How can a small helical protein grip a surface that mixes charged side chains, exposed backbone and nonpolar patches, much of it on loops? Polar groups that give up water need new partners, while nonpolar patches need side chains of matching shape. That is the problem posed by this site on a transcription elongation factor from Pseudomonadota.

Target sequence: MSRAFVRENDTNEVPDFPERPVSEHTNFVTPRGLRQIEQAVRELEQAREAARRNDDKVELARVERDLRYWLRRKASARLVEVDPRPEKVRFGVRVRLRYEDGSERQFTLVGEDEADPASGLISWIAPIAQQLIGREVGEEVDLNGRMAEIVALEPGY

Starting binder: SLSPEERAEARRILEPILPKLVELYRDMKAGGSPNSGAVYSPEEIYAVDDAILMTQDLIDQLR

The two are predicted to dock like this:
């Protein structure tokens, strides 16, 4: 009974979760981004323990797939210290823009995992961030068909 | 150049799309839906990132 159950459950009931692709770009992180990666690992380690206790083989497979992803992200993380007086747009900088219609917007350049465009956090490798990197206050840039001027650079953290 | 009425109508159409894109983005970043098992490449995630930024920008222009 137990031998047949283990063979059948191990073989027939566990989905094949595809591996999550890992970015080939350097894994620059802010302190917040690093804490998020570390928290993701801790939460998945706890979920793995719970799945083992519950004999939940599907959840265990999902958690282990996700844990492999986040462990790679943690191992490759390169913490970038804040630039307290940024003179050029680079990783970790908050950029304030003024568009031709007078509207303003802010973007902070962060790591790929920390990116959240709804909150103004853009990945440093995203196309809009790449158009801003290296520029200084007073420069105009074409952002997705709109002209904007960089009006301030501030520490992003 | 859009009339005020045309701007309001365009904003009404776009505003409900933004939260759906944000939800999709969060699902993609989390490794896909548990039910589907789908995974997404960094490039696919960037495409949705761009869509969110463009949608938000358009909504702001229409206010």
């Amino acid at each position: 009974m137990s031998r047949a159950f283990v063979r059948e459950n191990d073989t027939n009931e566990v989905p094949d979760f595809p591996e999550r692709p890992v970015s080939e770009h350097t894994n620059f992180v802010t302190p917040r981004g690093l804490r998020q990666i570390e928290q993701a690992v801790r939460e998945l380690e706890q979920a793995r323990e719970a799945a083992r206790r519950n004999d939940d083989k599907v959840e265990l497979a999902r958690v282990e797939r996700d844990l492999r992803y986040w462990l790679r992200r943690k191992a490759s993380a390169r913490l970038v210290e804040v630039d307290p007086r940024p003179e050029k747009v680079r990783f970790g900088v908050r950029v304030r823009l003024r568009y031709e219609d007078g509207s303003e917007r802010q973007f902070t350049l962060v790591g790929e995992d920390e990116a959240d465009p709804a909150s103004g956090l853009i990945s440093w490798i995203a196309p809009i961030a790449q158009q801003l990197i290296g520029r200084e206050v007073g420069e105009e840039v074409d952002l997705n068909g709109r002209m904007a001027e960089i009006v301030a650079l501030e520490p992003g953290y | 150049s859009l009339s005020p009425e045309e701007r309001a109508e365009a904003r009404r159409i776009l505003e409900p799309i933004l939260p759906k894109l944000v939800e999709l983005y969060r699902d993609m970043k989390a490794g896909g839906s548990p039910n589907s098992g789908a995974v997404y490449s960094p490039e696919e995630i960037y495409a949705v990132d761009d869509a969110i930024l463009m949608t938000q920008d358009l909504i702001d222009q229409l206010r």

The binder has 63 residues, with two helices joined by a loop. Every structure and outcome here is computed by a model, and nothing has been measured in a binding experiment. Each variant is built on the current lead, the best design so far, and compared with it. Substitutions always refer to the binder.

## Variant 1

What happens when the starting design takes G31L in the loop and Y46W in the second helix?

Prediction: The variant scores far below the starting design, which remains the current lead. Originally, the G31 backbone hydrogen-bonds to target R65, while Y46 hydrogen-bonds to target E112 and rests against I125. The variant cannot be placed reliably on the target. Added bulk or loss of the tyrosine hydroxyl could be responsible.

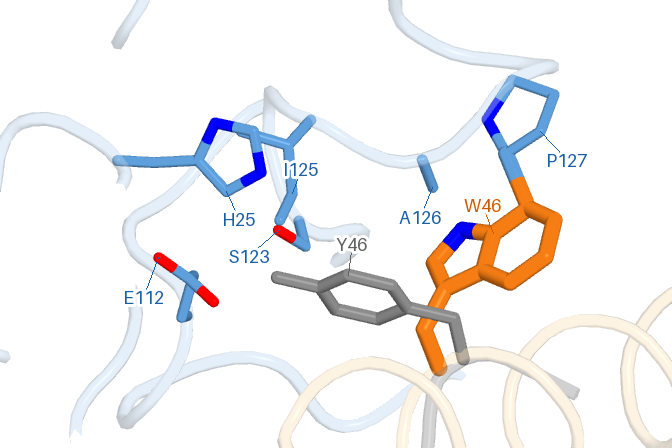
Y46W is shown with the old side chain in gray, the new one in orange and target residues, including E112 and I125, in blue. The close-ups each come from a single predicted structure, whose polar contacts are dashed; the discussion ignores those that don't recur across predictions.

## Variant 2

How does the binder fare with K29A in the first helix, V39F in the loop, and D49I and L53A in the second helix?

Prediction: It scores far below the current lead, and its position on the target is uncertain. Alanine cannot reproduce the hydrogen bonds from K29 to the backbone of target E112, D113 and A115, and offers less surface than L53 to target F107, P117 and I122. V39 and D49 also lay against target prolines, so any of the substitutions may contribute.

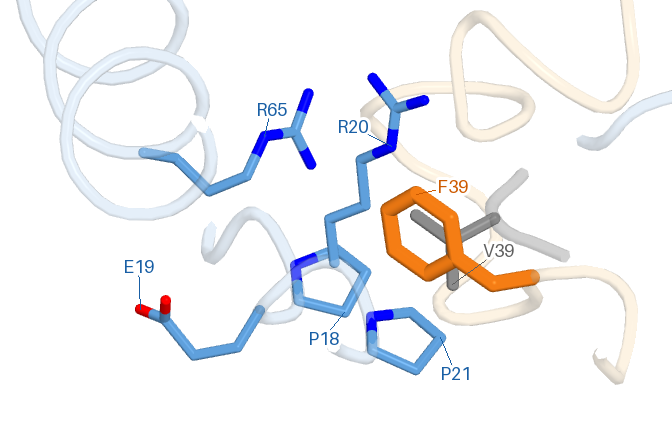
V39F appears with target P18, R20 and P21.

## Variant 3

What follows from S33R in the loop and D49E in the second helix?

Prediction: The pair scores above the current lead, and both substitutions are carried forward. D49 only lay against target P117, whereas E49 also touches I122 and hydrogen-bonds to the S123 backbone. Elsewhere, binder R26 gains a salt bridge to target D116. Position 33 makes no lasting contact before or after, so glutamate's extra reach is the likelier explanation, although it is not tested alone.

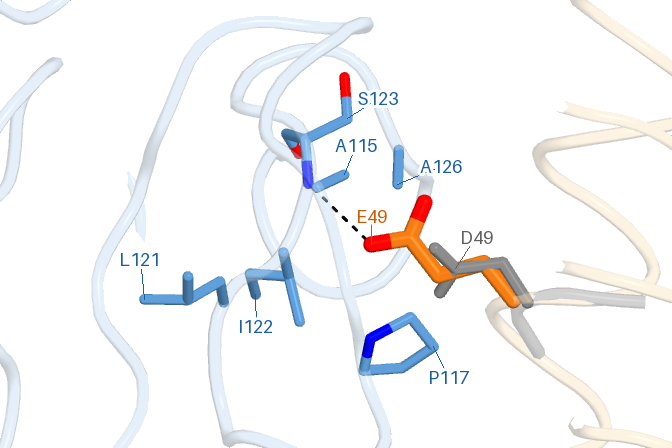
D49E is drawn beside target P117, I122 and S123.

## Variant 4

Where does the design land with V39P in the loop and E49D in the second helix?

Prediction: It scores below the current lead. P39 meets target P18, R20 and P21 just as valine did. D49 keeps target P117 but loses I122 and the S123 hydrogen bond, and binder L53 parts from target I128. Since the charge at 49 is unchanged, this suggests that length matters, though proline may also constrain the loop.

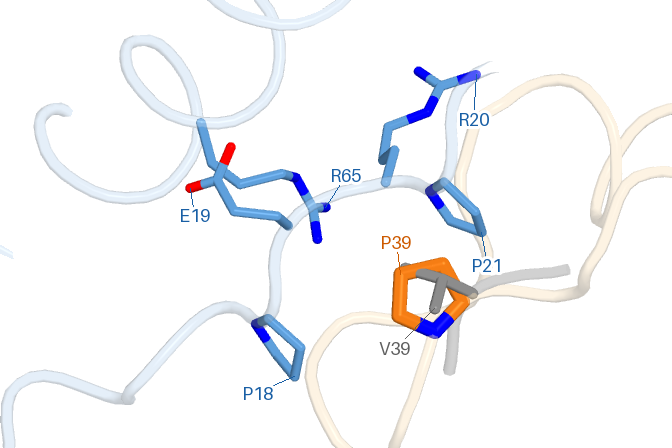
V39P is shown with target P18, R20 and P21.

## Variant 5

What is the effect of P4A and E9R in the first helix, with M54A and L58A in the second?

Prediction: The variant scores about level with the current lead and is not kept. Positions 4, 9 and 58 have no persistent target contact in either design. A54 gives up methionine's contact with target N144, binder L53 leaves target I128, and binder D50 meets target P127. These changes seem either minor or mutually offsetting.

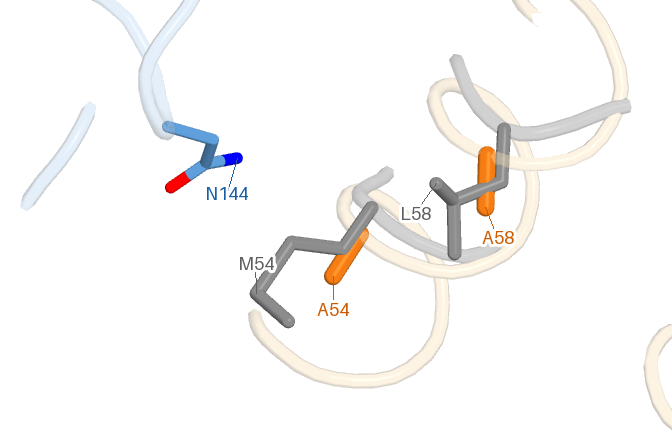
M54A and L58A appear with target N144.

## Variant 6

How do K29M in the first helix, A30R in the loop, and E49D and M54Q in the second helix perform together?

Prediction: Together they score far below the current lead. Positions 29 and 30 keep their backbone hydrogen bonds to target R20. M29 still lies against target D113 but lacks the ammonium group that bonded to the backbone of E112, D113 and A115. D49 again loses target I122 and S123, and Q54 only grazes N144. The lost hydrogen bonds plausibly account for much of the drop.

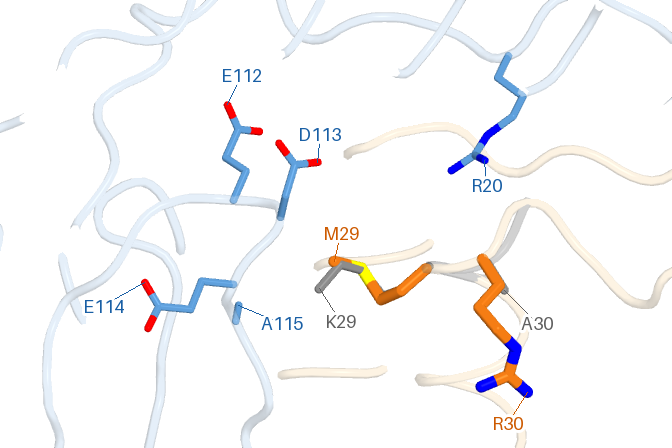
K29M and A30R are drawn with target R20, E112, D113 and A115.

## Variant 7

What comes of Y25H in the first helix and E49V in the second?

Prediction: This variant scores far below the current lead, with no dependable binding arrangement. Y25 covered target A115 and P117 and hydrogen-bonded to the A115 backbone, while E49 bonded to the backbone of target S123. Histidine is shorter than tyrosine and valine's side chain cannot hydrogen-bond, so both links are probably at risk.

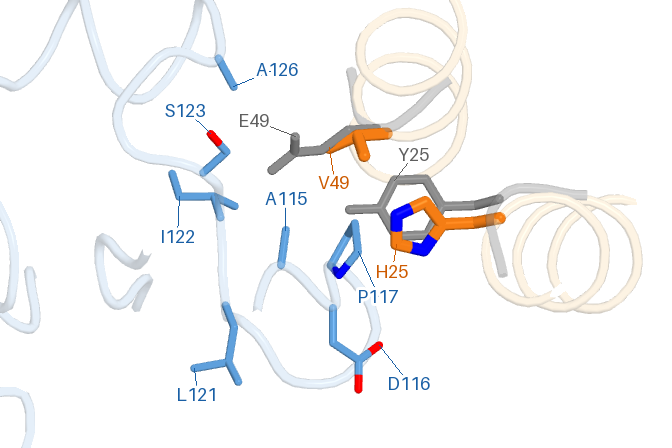
E49V and Y25H are shown among target A115, P117, I122 and S123.

## Variant 8

Suppose the first helix takes R26K and the second takes E49R: what results?

Prediction: The result scores far below the current lead, and the modelled complex is too uncertain to read. Lysine could in principle preserve the salt bridge from R26 to target D116. Arginine at 49 reverses the charge and adds bulk beside target S123, making it the stronger suspect.

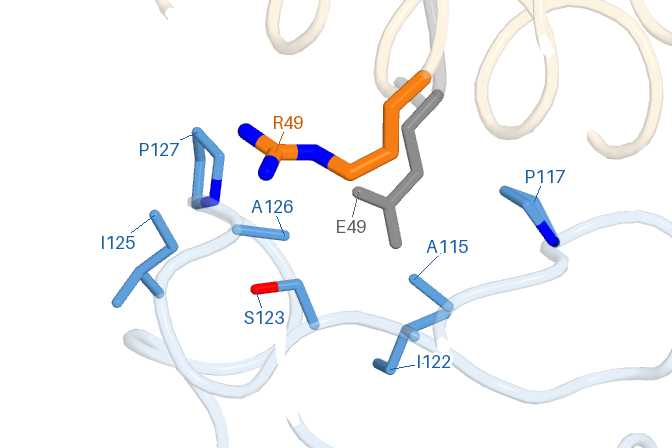
E49R appears beside target P117, I122 and S123.

## Variant 9

How does the design respond to G31V and A38R in the loop, with M54E and D60Q in the second helix?

Prediction: It scores above the current lead and replaces it, carrying all four substitutions forward. G31 only brushed target R20 and R65. V31 settles against target A40 and L44, a nonpolar helical patch suited to its methyl groups, and makes backbone hydrogen bonds to R20 and W70. Nearby, binder R33 now lies along target R20 and makes backbone hydrogen bonds to R62 and D66, although binder K29 loses its bond to R20.

Q60 gains contact with target S103, E54 only skims target N144, and R38 finds no steady partner. A better seated loop is a reasonable explanation, but no substitution is isolated.

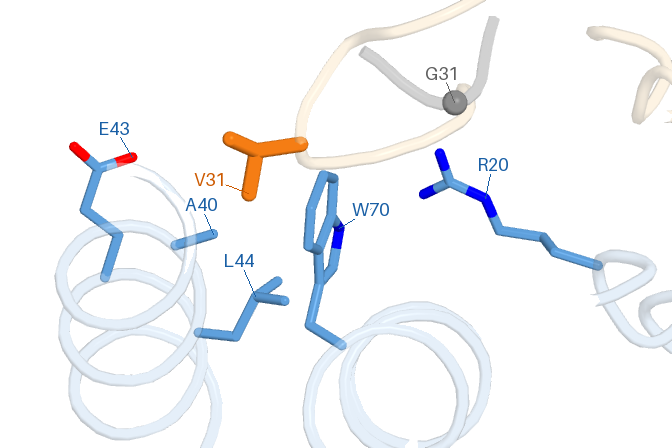
G31V is shown with target R20, A40, L44 and W70, the old binder overlaid on the new pose.

## Variant 10

What do E49P and Q61D, both in the second helix, do to the design?

Prediction: They leave it scoring far below the current lead. P49 still touches target P117 but loses the S123 hydrogen bond, and proline may distort the helix. D61 adds a salt bridge to target R146, which glutamine only leaned on, yet also sits near the like charge of target D101.

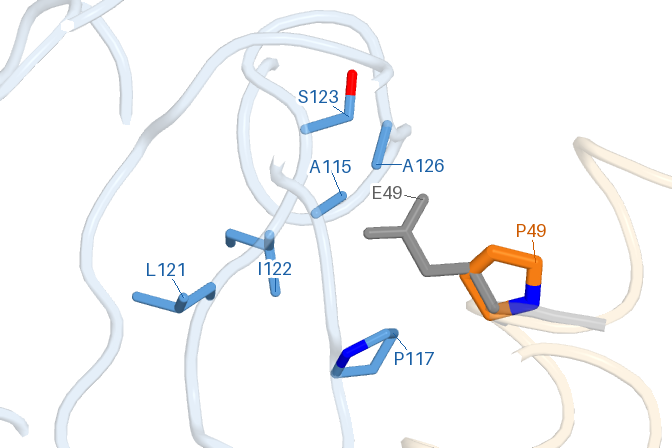
E49P is drawn with target P117, I122 and S123.

## Variant 11

What is expected from S41F in the loop and E54N in the second helix?

Prediction: The variant scores far below the current lead. F41 loses serine's faint contact with target P21, and position 54 stays marginal to target N144. The binder shifts, with its Y46 gaining target A126 and P127 while its first helix loses packing against target D113, A115 and A118. Contacts at the substituted positions do not explain the shift.

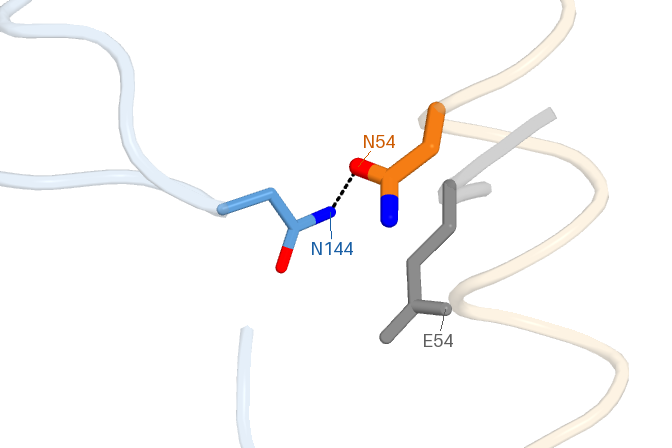
E54N appears with target N144.

## Variant 12

How does A30H in the loop combine with P42D at the start of the second helix?

Prediction: The combination scores far below the current lead. H30 loses alanine's backbone hydrogen bond to target R20, and D42 abandons proline's contacts with target P21 and S23. The binder again shifts and loses first-helix packing. A charged side chain may be a poor replacement for a ring resting against another proline.

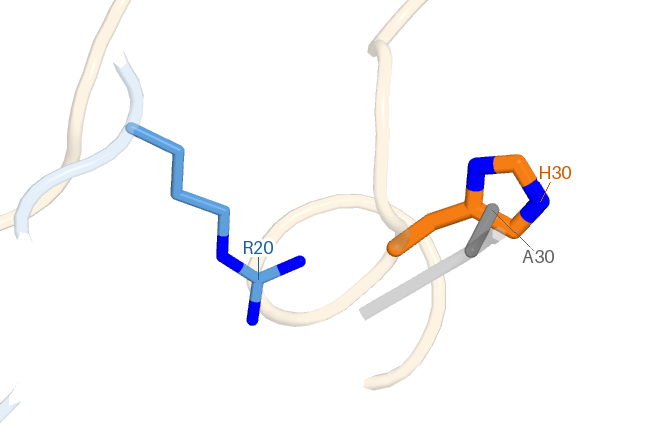
A30H is shown beside target R20.

## Variant 13

What if the loop takes V31G, N35D and V39T, and the second helix takes Q60D?

Prediction: The design scores far below the current lead. G31 makes a backbone hydrogen bond to target R65 but loses valine's contacts, including A40 and L44. D35 gives up asparagine's packing with target F17 and hydrogen bond to R62. T39 loses target P21, D60 loses target S103, and binder R33 releases target R20, R62 and D66. The loop's contacts appear to depend on one another.

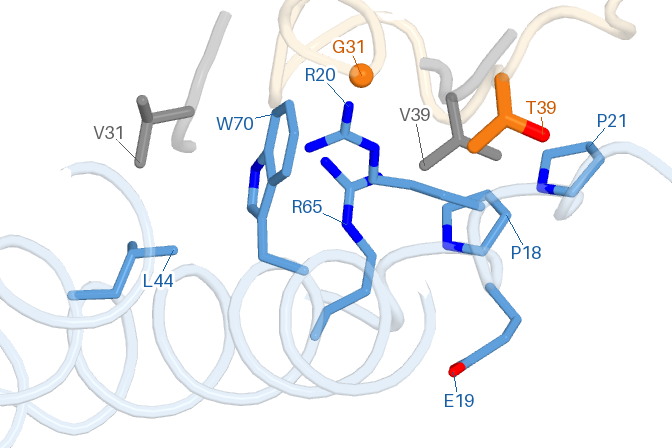
V39T and V31G are drawn with target P18, R20, P21, L44 and R65.

## Variant 14

Where do R26G in the first helix, G32N in the loop, and D57L and Q61R in the second helix leave the binder?

Prediction: It scores far below the current lead. G26 loses the salt bridge to target D116. L57 lies against target Y99, R105 and R146 but cannot pair with the arginines as aspartate did. R61 pairs with target D101 while approaching the positive R146. New contacts, from N32 to target L44 and from binder E54 to target R146, apparently do not compensate.

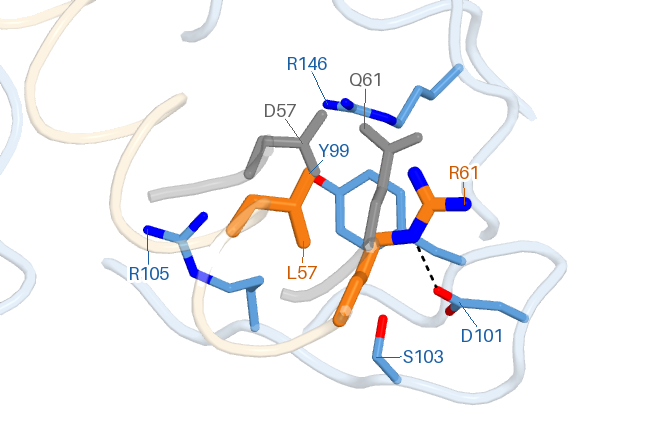
D57L and Q61R appear among target Y99, D101, R105 and R146.

## Variant 15

What happens with V22D in the first helix and I52L in the second?

Prediction: The variant scores roughly even with the current lead, which stays in place. D22 loses valine's contact with target A118 and sits near the negative D116. L52 preserves packing against target P117, which binder Q56 now also touches. Position 22 seems tolerant, and leucine seems a fair stand-in for isoleucine.

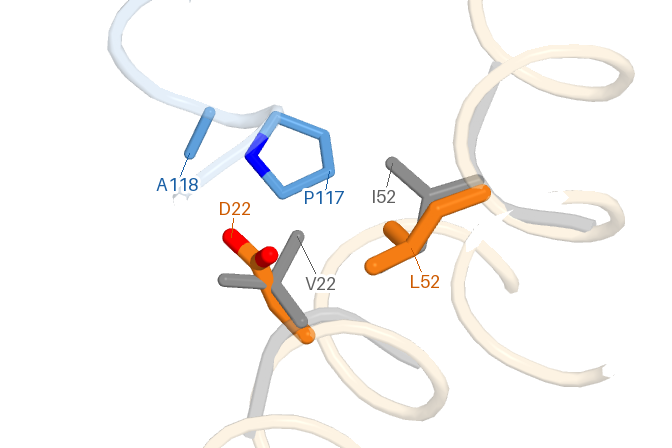
V22D and I52L are shown with target P117 and A118.

## Variant 16

How does the binder fare with A30E in the loop and I52D in the second helix?

Prediction: It scores far below the current lead, and no trustworthy placement emerges. A30 bonded to target R20 through its backbone, while I52 covered target P117. Burying aspartate against that nonpolar ring would probably be costly, though A30E may share the responsibility.

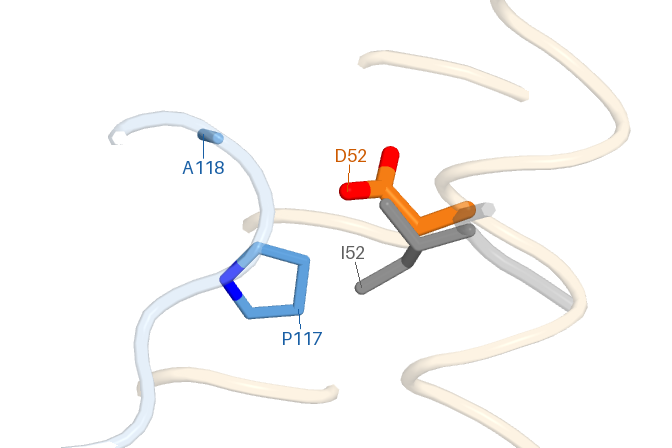
I52D is drawn beside target P117 and A118.

## Variant 17

What follows from M28A and K29R in the first helix, P34V in the loop and Q56G in the second helix?

Prediction: This set scores far below the current lead. R29 forms a salt bridge with target D113 and keeps the E112 backbone bond, but loses lysine's bonds to the D113 and A115 backbone. G56 loses glutamine's hydrogen bonds to target R105 and P117. Position 28 stays peripheral, and V34 sits more firmly on target R62. Lysine's compact tip may fit the backbone carbonyls better than arginine's flat one.

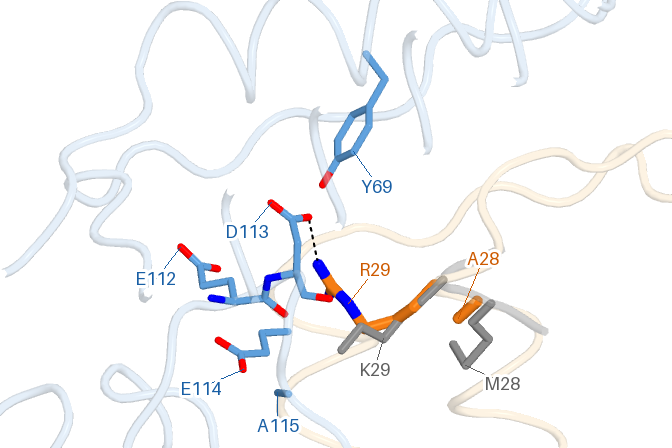
K29R and M28A appear with target E112, D113 and A115.

## Variant 18

What is the outcome of P42V and Q56G, both in the second helix?

Prediction: The pair scores below the current lead. V42 keeps target S23 but loses P21, G56 scarcely reaches target R105, and binder Y46 loses a hydrogen bond to target S23. Glycine removes glutamine's hydrogen bonds and may loosen the helix, but its share cannot be separated from that of P42V.

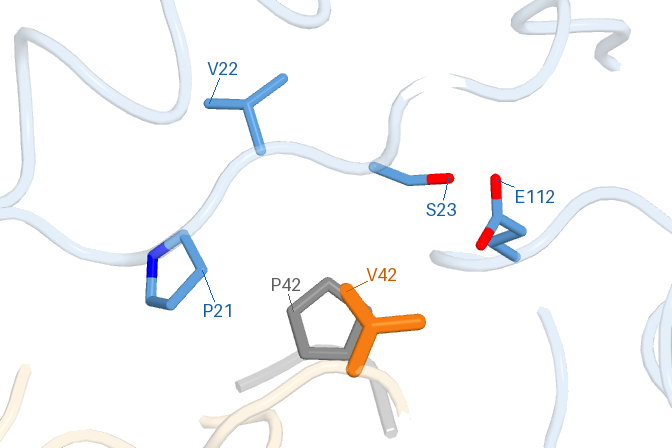
P42V is shown with target P21 and S23.

## What the target asks of a binder

The best design is variant 9, which scores far above the start and has a confidently predicted interface. It carries G31V, S33R, A38R, D49E, M54E and D60Q.

Final binder: SLSPEERAEARRILEPILPKLVELYRDMKAVGRPNSGRVYSPEEIYAVEDAILETQDLIQQLR

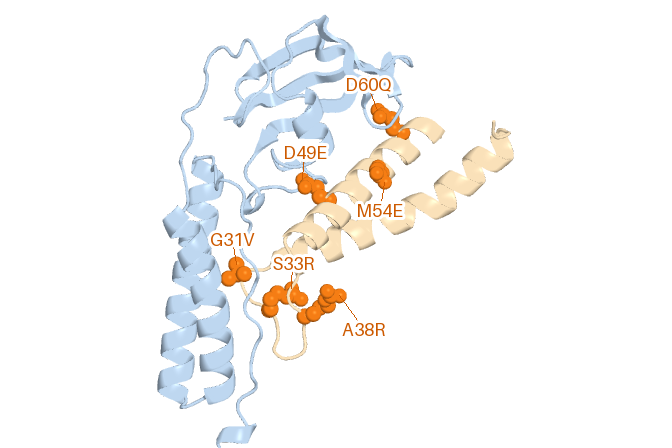
The whole final complex shows the target in pale blue and the binder in pale orange, with side chains that differ from the start as orange spheres.

Because every variant combines substitutions, the preferences of single positions are inferences. The predictions favor side chains that reach the target's exposed backbone: lysine at binder position 29 for target E112, D113 and A115, glutamate at 49 for target S123, and glutamine at 56 for target P117. Around that same proline they favor aromatic or aliphatic cover from binder Y25, I52 and L53, with leucine apparently acceptable at 52. Binder Y46 supplies both a ring and a hydroxyl near target E112.

In and beside the loop, they favor valine at 31 against target A40 and L44, asparagine at 35 for target R62, and compact nonpolar residues, V39 and P42, around target P21. Opposite charges complete the interface, with binder R26 facing target D116 and binder D57 facing target R105 and R146.

The predictions argue against replacing K29, shortening E49 or removing its carboxylate, and placing aspartate at 42 or 52. They also disfavor proline or glycine within the second helix, and trading established salt bridges for extra packing.